The starting design was a 124-residue nanobody directed at a glutaredoxin-like domain from Actinopolyspora. No binder described here was made or assayed, and every structure and outcome is a computed prediction.

Target: MSETATHEVTLLVRRDCPACDTAAAEIDGVCSEMGVSWSTSDVDADAELRAEYGDRVPVILVDGVEHGFWKVEPQRLRAALAR

Starting nanobody: QVQLQESGGGLVQPGGSLRLSCAASGRLSLSNTMGWFRQAPGKGREFVASIIILTDFTDYTDSVKGRFTISRDNAKNTMYLQMNNLKPEDTATYYCARLPRLLLPRPEEYYDHWGQGTQVTVSS

Modelled complex:
Amino acid sequence: MSETATHEVTLLVRRDCPACDTAAAEIDGVCSEMGVSWSTSDVDADAELRAEYGDRVPVILVDGVEHGFWKVEPQRLRAALAR
Amino acid sequence: QVQLQESGGGLVQPGGSLRLSCAASGRLSLSNTMGWFRQAPGKGREFVASIIILTDFTDYTDSVKGRFTISRDNAKNTMYLQMNNLKPEDTATYYCARLPRLLLPRPEEYYDHWGQGTQVTVSS
Repeated sequence: MSETATHEVTLLVRRDCPACDTAAAEIDGVCSEMGVSWSTSDVDADAELRAEYGDRVPVILVDGVEHGFWKVEPQRLRAALAR
Repeated sequence: QVQLQESGGGLVQPGGSLRLSCAASGRLSLSNTMGWFRQAPGKGREFVASIIILTDFTDYTDSVKGRFTISRDNAKNTMYLQMNNLKPEDTATYYCARLPRLLLPRPEEYYDHWGQGTQVTVSS
């Protein structure tokens, strides 16, 4: 068990996406609280990425791996980042 | 449909190094996870390493941690496996594989495209 093991959050987003803006604000809140780095990636940057994930944005990735879709669940995210 | 082609195998002495390449015929998608597997004679294919193209997060089987490094070249549609401090137990046919998801699973059945394999032989 590692305390504050290095974790990263990536949010897949698209332009002009109010749900993505809401998720980003929530991610920023949780990540700032826990000292975790986070960033965004554009789901439309790649045709297969768009095809696979475009209807699911915002996509929340923890350590590069699918964690959630559409809305942030703060308690569940905190639990993943505490591991 | 993507085709994968491994290269860089060969005969090497224990303690030596090799770098395997996996070239994709099409563009490696940001939705892809790429993996390396190996198969020794008479055994099943076993997971070696994987990388998520979008995020560069990686996974390694325990026996290769610290000795093998998976990486990719942004410009060349190519994934690599740098293998250092090679041991006779690393002797196998090495395969690259593709999964069109942002996941790091180890079981081979998750991967939907496979290369033909390249032989690595570690012996004195």

Residues are numbered sequentially along each chain, not by an antibody scheme.

All three binder loops reached the target. In CDR1, S29 hydrogen-bonded to the target's D46 and E48, while L30 and S31 lay against its helical residue L49. In CDR2, I52, T55 and F57 gathered around the target's loop residue G64. In CDR3, R98 and R101 formed salt bridges with the target's E48 and E66 respectively, and L102 rested on its Y53 and L61, with L103 and L104 along its V65–E66 strand.

## Step 1: S31I+T55V

The S31I+T55V change was predicted to hurt binding badly. S31 had rested on the target's L49 and T55 on its G64, but the variant could not be placed reliably. Both swaps traded a hydroxyl for a nonpolar group, and the old contacts did not explain the loss. The starting design stayed.

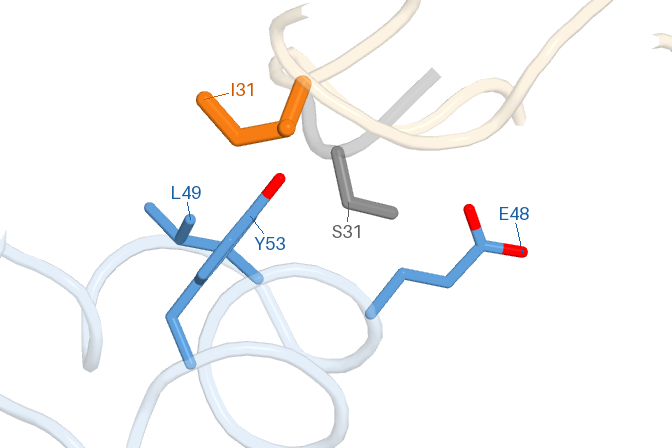
S31I is shown by the target's E48, L49 and Y53, with the old side chain gray, the new one orange and target residues blue. The close-ups each come from a single predicted structure, whose polar contacts are dashed; the discussion ignores those that don't recur across predictions.

## Step 2: L30R+F57R

The bottom line on L30R+F57R was much poorer predicted binding. L30 had lain against the target's D46 and L49, with a backbone hydrogen bond to D46, and F57 against its E8, D63 and G64. Acidic neighbors might seem to suit arginine, yet no dependable pose emerged, and neither swap could be blamed alone.

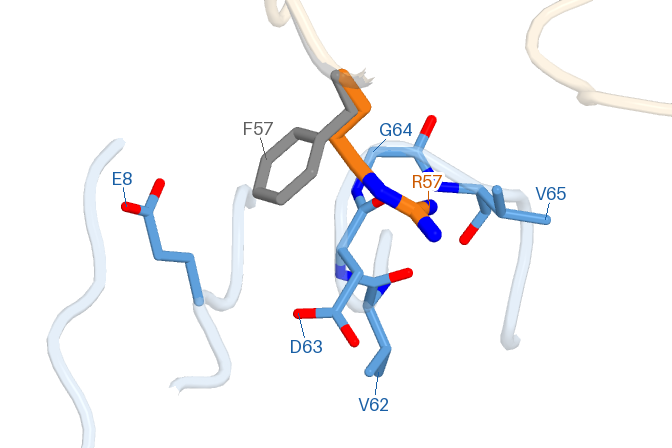
F57R is laid onto the earlier pose near the target's E8, D63 and G64.

## Step 3: R98H

The binder bearing R98H was predicted to engage the target far less tightly than the starting design. R98 had formed a salt bridge with the target's E48, and the variant had no clear pose. Histidine is shorter and mostly uncharged, so it probably could not replace arginine in this design.

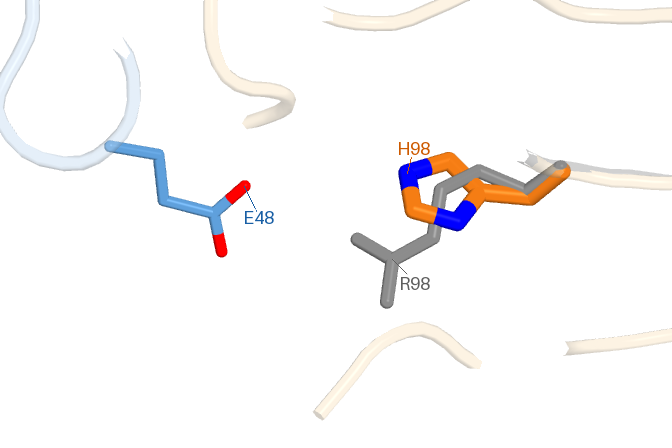
R98H is laid onto the earlier pose beside the target's E48.

## Step 4: L102F

The L102F variant was predicted to bind more strongly than the starting design. Phenylalanine kept leucine's contacts with the target's Y53 and L61 and the backbone hydrogen bonds to Y53 and E66, and also reached L12 and L49. The larger ring probably filled this hydrophobic patch between helix and strands more completely.

Elsewhere, the binder's L54 met the target's S41 and R101 hydrogen-bonded to its Y53, while L30 stopped leaning on its D46. L102F was carried forward.

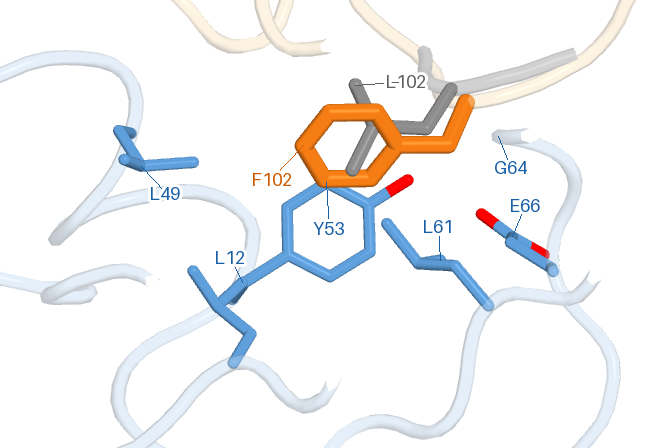
L102F is shown among the target's L12, L49, Y53, L61 and E66.

## Step 5: N32F+F102M

The N32F+F102M change hurt predicted binding severely. N32 had only grazed the target's E48, whereas F102 had covered the hydrophobic patch. The variant found no settled position. Flexible methionine may have filled the patch poorly, or a new ring at 32 may have crowded CDR1.

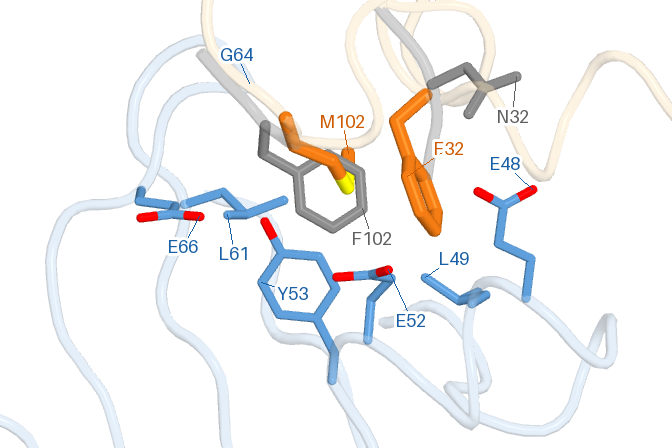
F102M and N32F are laid onto the earlier pose near the target's E48, L49, Y53 and L61.

## Step 6: S31I+L104N

For S31I+L104N, the verdict was greatly improved predicted binding. Serine 31 had touched only the target's L49, but isoleucine spread across E48, L49, E52 and Y53, plausibly covering the helix's nonpolar surface better. N104 merely brushed the target's V65, where leucine had sat firmly.

The binder's T55 left the target's G64 and hydrogen-bonded to its E8, and L30 shifted from its L49 to its D46. R98 lost its salt bridge, which was evidently dispensable here. Both swaps were kept, with the credit unresolved. S31I had been part of the loss in step 1, so its surroundings apparently mattered.

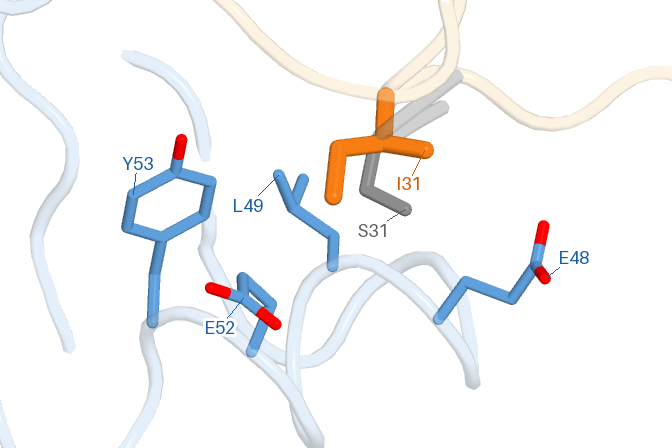
S31I is shown against the target's E48, L49, E52 and Y53.

## Step 7: T55S+F102V

With T55S+F102V, the modelled binder held the target much less tightly than the best design so far. T55 had bonded to the target's E8, and F102 had contacted its L49, Y53, L61 and G64. No trustworthy pose remained. Serine retains a hydroxyl, so the much smaller valine was the likelier cause, though it was not tried alone.

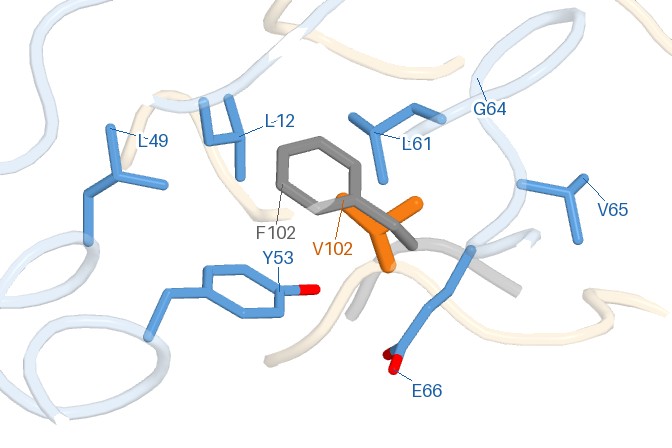
F102V is shown near the target's L49, Y53, L61 and G64.

## Step 8: L30F+F102M

The L30F+F102M variant was expected to bind far less strongly than the best design so far. F30 reached the target's L49 but lost leucine's backbone hydrogen bond to D46. M102 kept the target's Y53 and L61 but gave up L49, G64 and the backbone pairing with E66. Weaker anchoring of both loops could explain the drop.

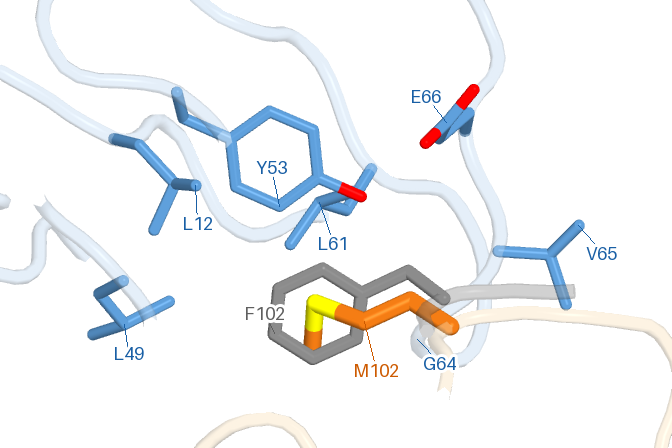
F102M is shown near the target's L49, Y53, L61 and E66.

## Step 9: R101D+F102V

The R101D+F102V change was computed to be very damaging to binding, and left no credible pose. R101 had been in light contact with the target's E52 and Y53. Aspartate brought a negative charge near the target's E52 and E66, probably inviting repulsion, while valine again removed the ring from the hydrophobic patch.

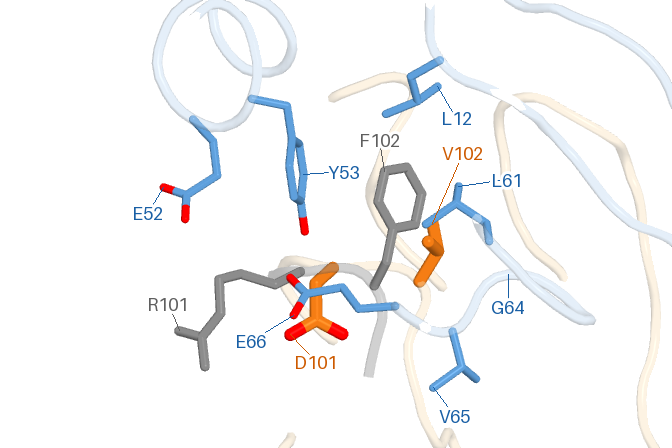
F102V and R101D are laid onto the earlier pose near the target's E52, Y53, L61 and E66.

## Step 10: T55V+F57R

T55V+F57R came out with improved predicted binding. F57 had lain against the target's T6, H7, E8 and D63. Arginine instead formed salt bridges with E8 and D63 and a hydrogen bond to the T6 backbone, a plausible match for these acidic loops. V55 lost threonine's bond to the target's E8 and only skimmed E8, T10 and G64.

The binder's F102 regained the target's L12 and left its G64, while L54 eased off its S41. Both swaps were carried forward, although each had appeared in a losing pair on the starting design.

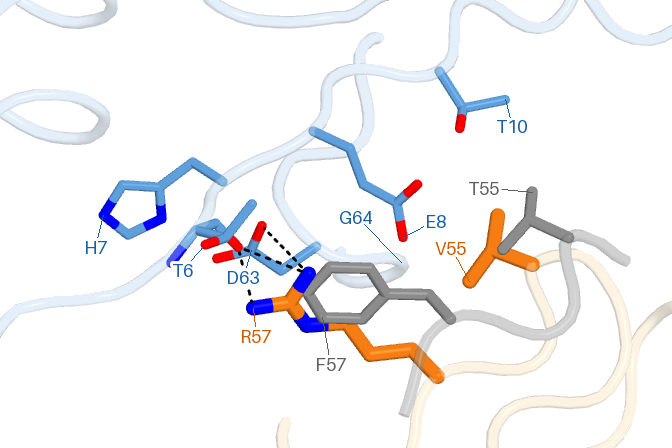
F57R and T55V are shown by the target's T6, E8, T10 and D63.

## Step 11: I52L

Carrying I52L, the binder was predicted to grip far less tightly than the best design so far. I52 had rested on the target's G64, but leucine made no consistent contact and the pose shifted. The binder's L30, R57 and R101 lost interactions with the target's D46, T6 and E52 respectively. The two side chains are isomers, so the position of the branch probably mattered.

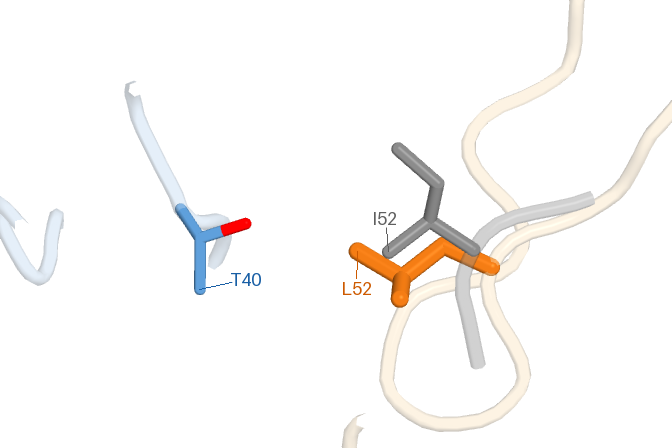
I52L is shown with the old binder laid onto the new pose, near the target's T40.

## Step 12: L30D

The L30D variant bound much more weakly in the model than the best design so far, and could not be positioned with confidence. L30 had leaned on the target's D46 and bonded to it through the backbone. Aspartate removed that nonpolar surface and probably set like charges against each other.

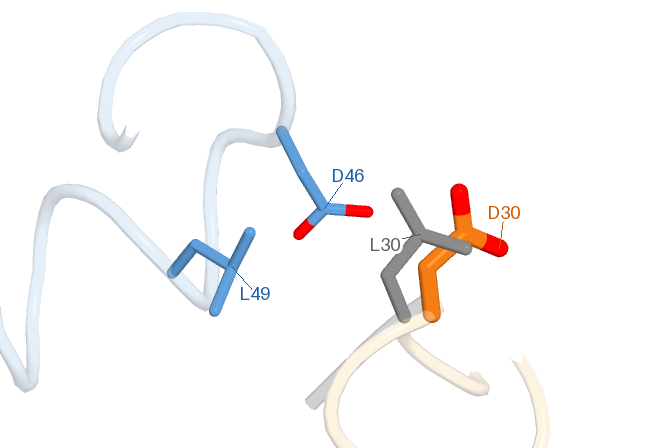
L30D is laid onto the earlier pose beside the target's D46 and L49.

## Step 13: L54G

The L54G change was predicted to weaken binding sharply, with no reliable pose. L54 had only lightly touched the target's T10, L12, S41 and L61, so its contacts hardly explained the size of the loss. Glycine may have uncovered the edge of the hydrophobic patch or loosened CDR2.

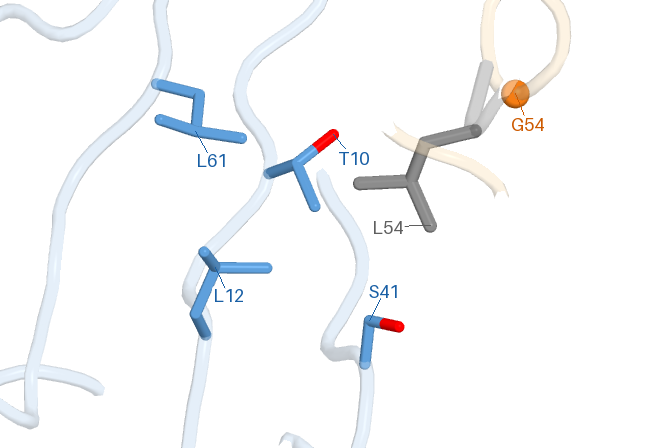
L54G is shown by the target's T10, L12, S41 and L61.

## Step 14: S29V+V55Y

The upshot of S29V+V55Y was far poorer predicted binding. S29 had hydrogen-bonded to the target's E48, and V55 had sat loosely by its E8, T10 and G64. The variant's placement was uncertain. Valine's side chain cannot make that bond, and tyrosine may have been too bulky at 55.

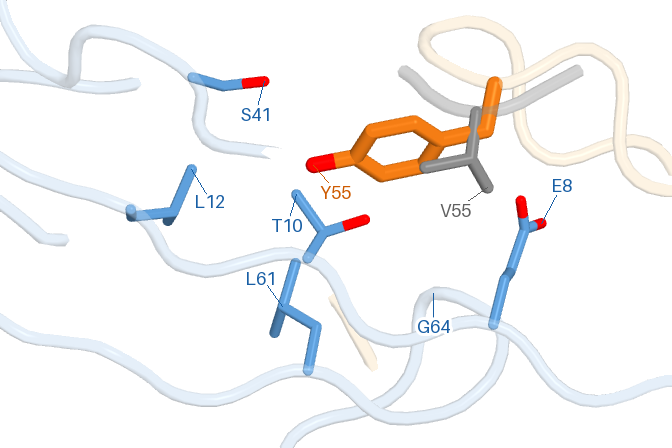
V55Y is laid onto the earlier pose near the target's E8, T10 and G64.

## Step 15: R57K

The binder bearing R57K was predicted to engage the target about as tightly as the best design so far. Lysine lost arginine's salt bridges and its bond to the target's T6, and only grazed D63. Meanwhile the binder's L54 and V55 settled against the target's S41 and T10. Those gains may have compensated, or a nearby positive charge may have been enough. R57 was retained.

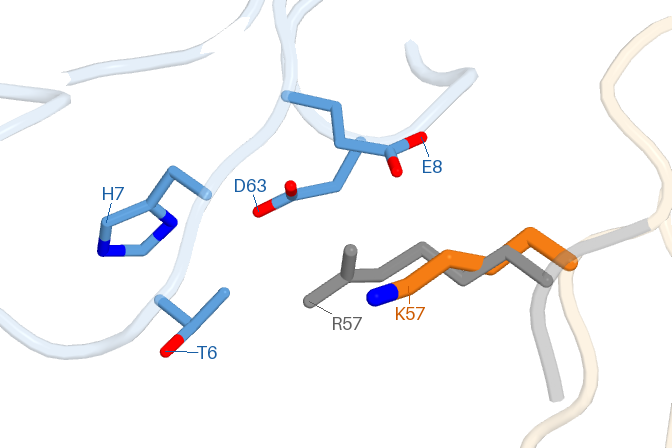
R57K is shown near the target's T6, H7, E8 and D63.

## Step 16: L103G

The L103G variant was computed to bind far less strongly than the best design so far. L103 had made only glancing contact with the target's V65 and E66, yet the variant lacked a definite pose. Glycine's flexibility may have unsettled the neighboring F102 and its backbone pairing with the target's E66.

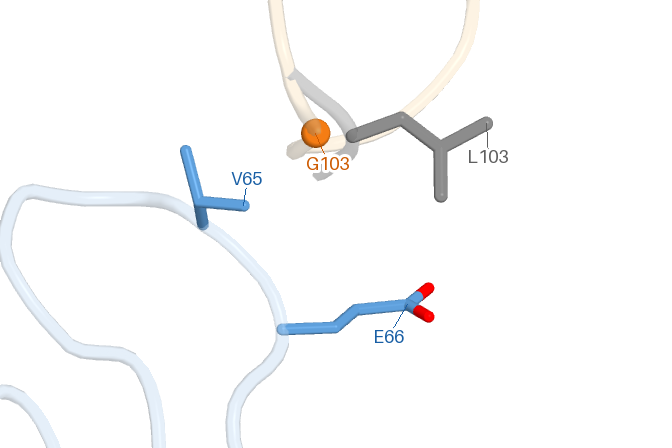
L103G is laid onto the earlier pose by the target's V65 and E66.

## Step 17: S29N+I31N

The S29N+I31N change did heavy harm to predicted binding, and no convincing pose was found. S29 had bonded to the target's E48, and I31 had covered its helix at E48, L49, E52 and Y53. A polar amide at 31 probably suited that surface poorly, although the longer side chain at 29 may also have contributed.

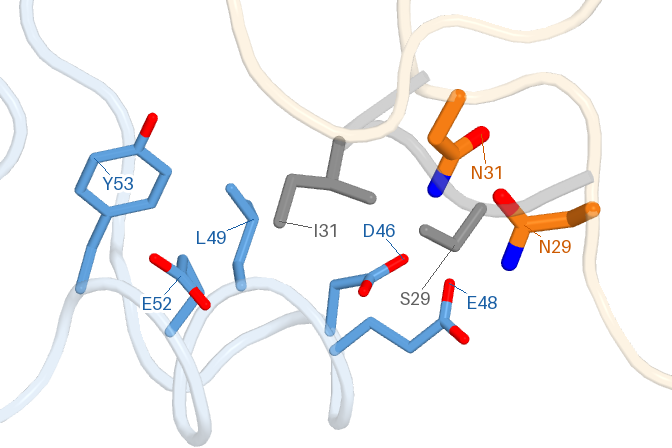
I31N and S29N are laid onto the earlier pose near the target's E48, L49, E52 and Y53.

## Step 18: R57F+N104V

For R57F+N104V, the result was much poorer predicted binding, without a stable placement. Phenylalanine removed the charge that had paired with the target's E8 and D63, and valine replaced an asparagine that just reached its V65. Since F57 had served in earlier designs, the lost charge was unlikely to be the whole explanation.

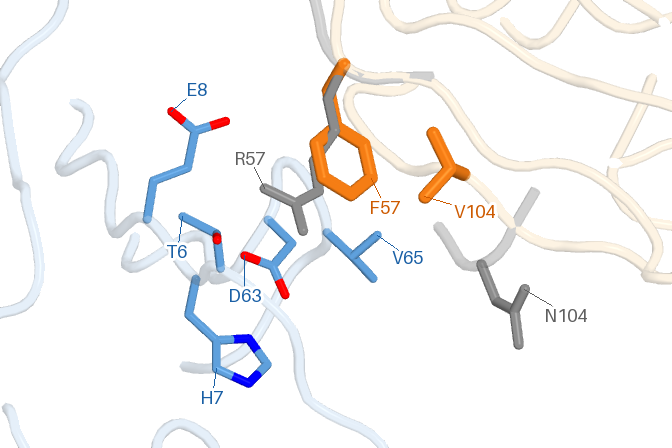
R57F and N104V are laid onto the earlier pose near the target's E8, D63 and V65.

## Step 19: S29D+P105Y

With S29D+P105Y, the binder was expected to hold the target far less tightly than the best design so far. S29 had bonded to the target's E48, while P105 had scarcely met its V65. The variant's pose was unresolved. Aspartate may have been repelled by the target's D46 and E48, and losing proline may have relaxed CDR3.

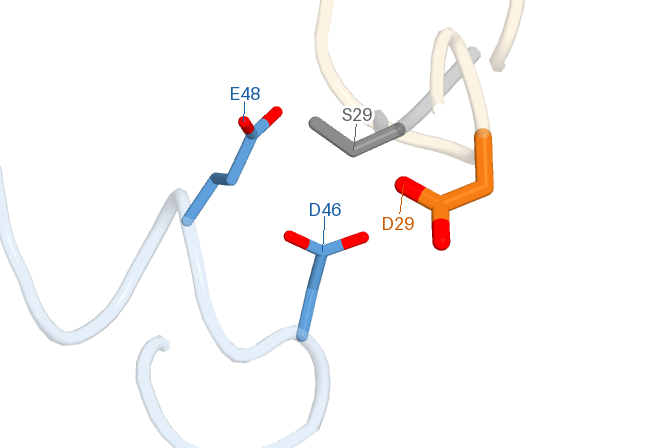
S29D is laid onto the earlier pose beside the target's D46 and E48.

## The final design

The best design overall came from step 10 and carried S31I+T55V+F57R+L102F+L104N. Its predicted binding was far better than the starting design's, and its interface was modelled with confidence.

Final nanobody: QVQLQESGGGLVQPGGSLRLSCAASGRLSLINTMGWFRQAPGKGREFVASIIILVDRTDYTDSVKGRFTISRDNAKNTMYLQMNNLKPEDTATYYCARLPRFLNPRPEEYYDHWGQGTQVTVSS

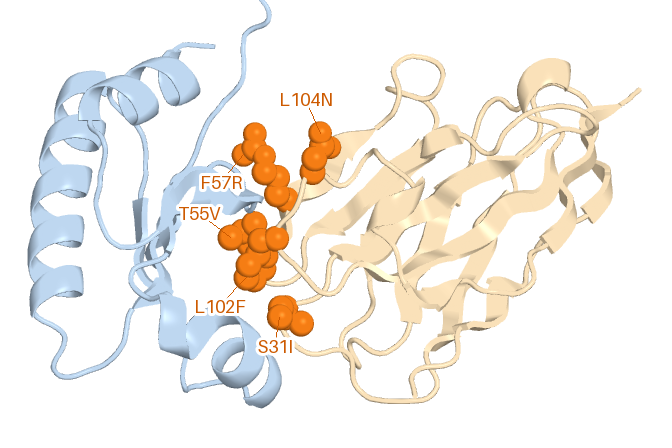
The whole final complex is shown with the target pale blue, the binder pale orange and the side chains that differ from the start as orange spheres.

## What this target wants

The predictions favored hydrophobic contact at the center and polar or positive groups at the acidic rim. The clearest preference was for phenylalanine at binder position 102, covering the target's L12, L49, Y53, L61 and V65 while its backbone bonded to Y53 and E66. It beat leucine directly, and every pair containing methionine or valine there fared badly.

In CDR1, the favored arrangement had serine at 29 bonding to the target's E48, leucine at 30 against its D46, and isoleucine at 31 on its helix. In CDR2, it had isoleucine at 52 against the target's G64 and arginine or lysine at 57 near its E8 and D63. R101 in CDR3 formed salt bridges with the target's E52 and E66 in the final model, despite lying near its positive R56.

The predictions argued against aspartate at binder position 30 and, less directly, at 29 and 101. They also disfavored leucine at 52, glycine at the lightly contacting positions 54 and 103, and, in the starting design, histidine at 98. S31I, T55V and F57R each appeared in both losing and winning pairs, so they are best treated as favored in this combination.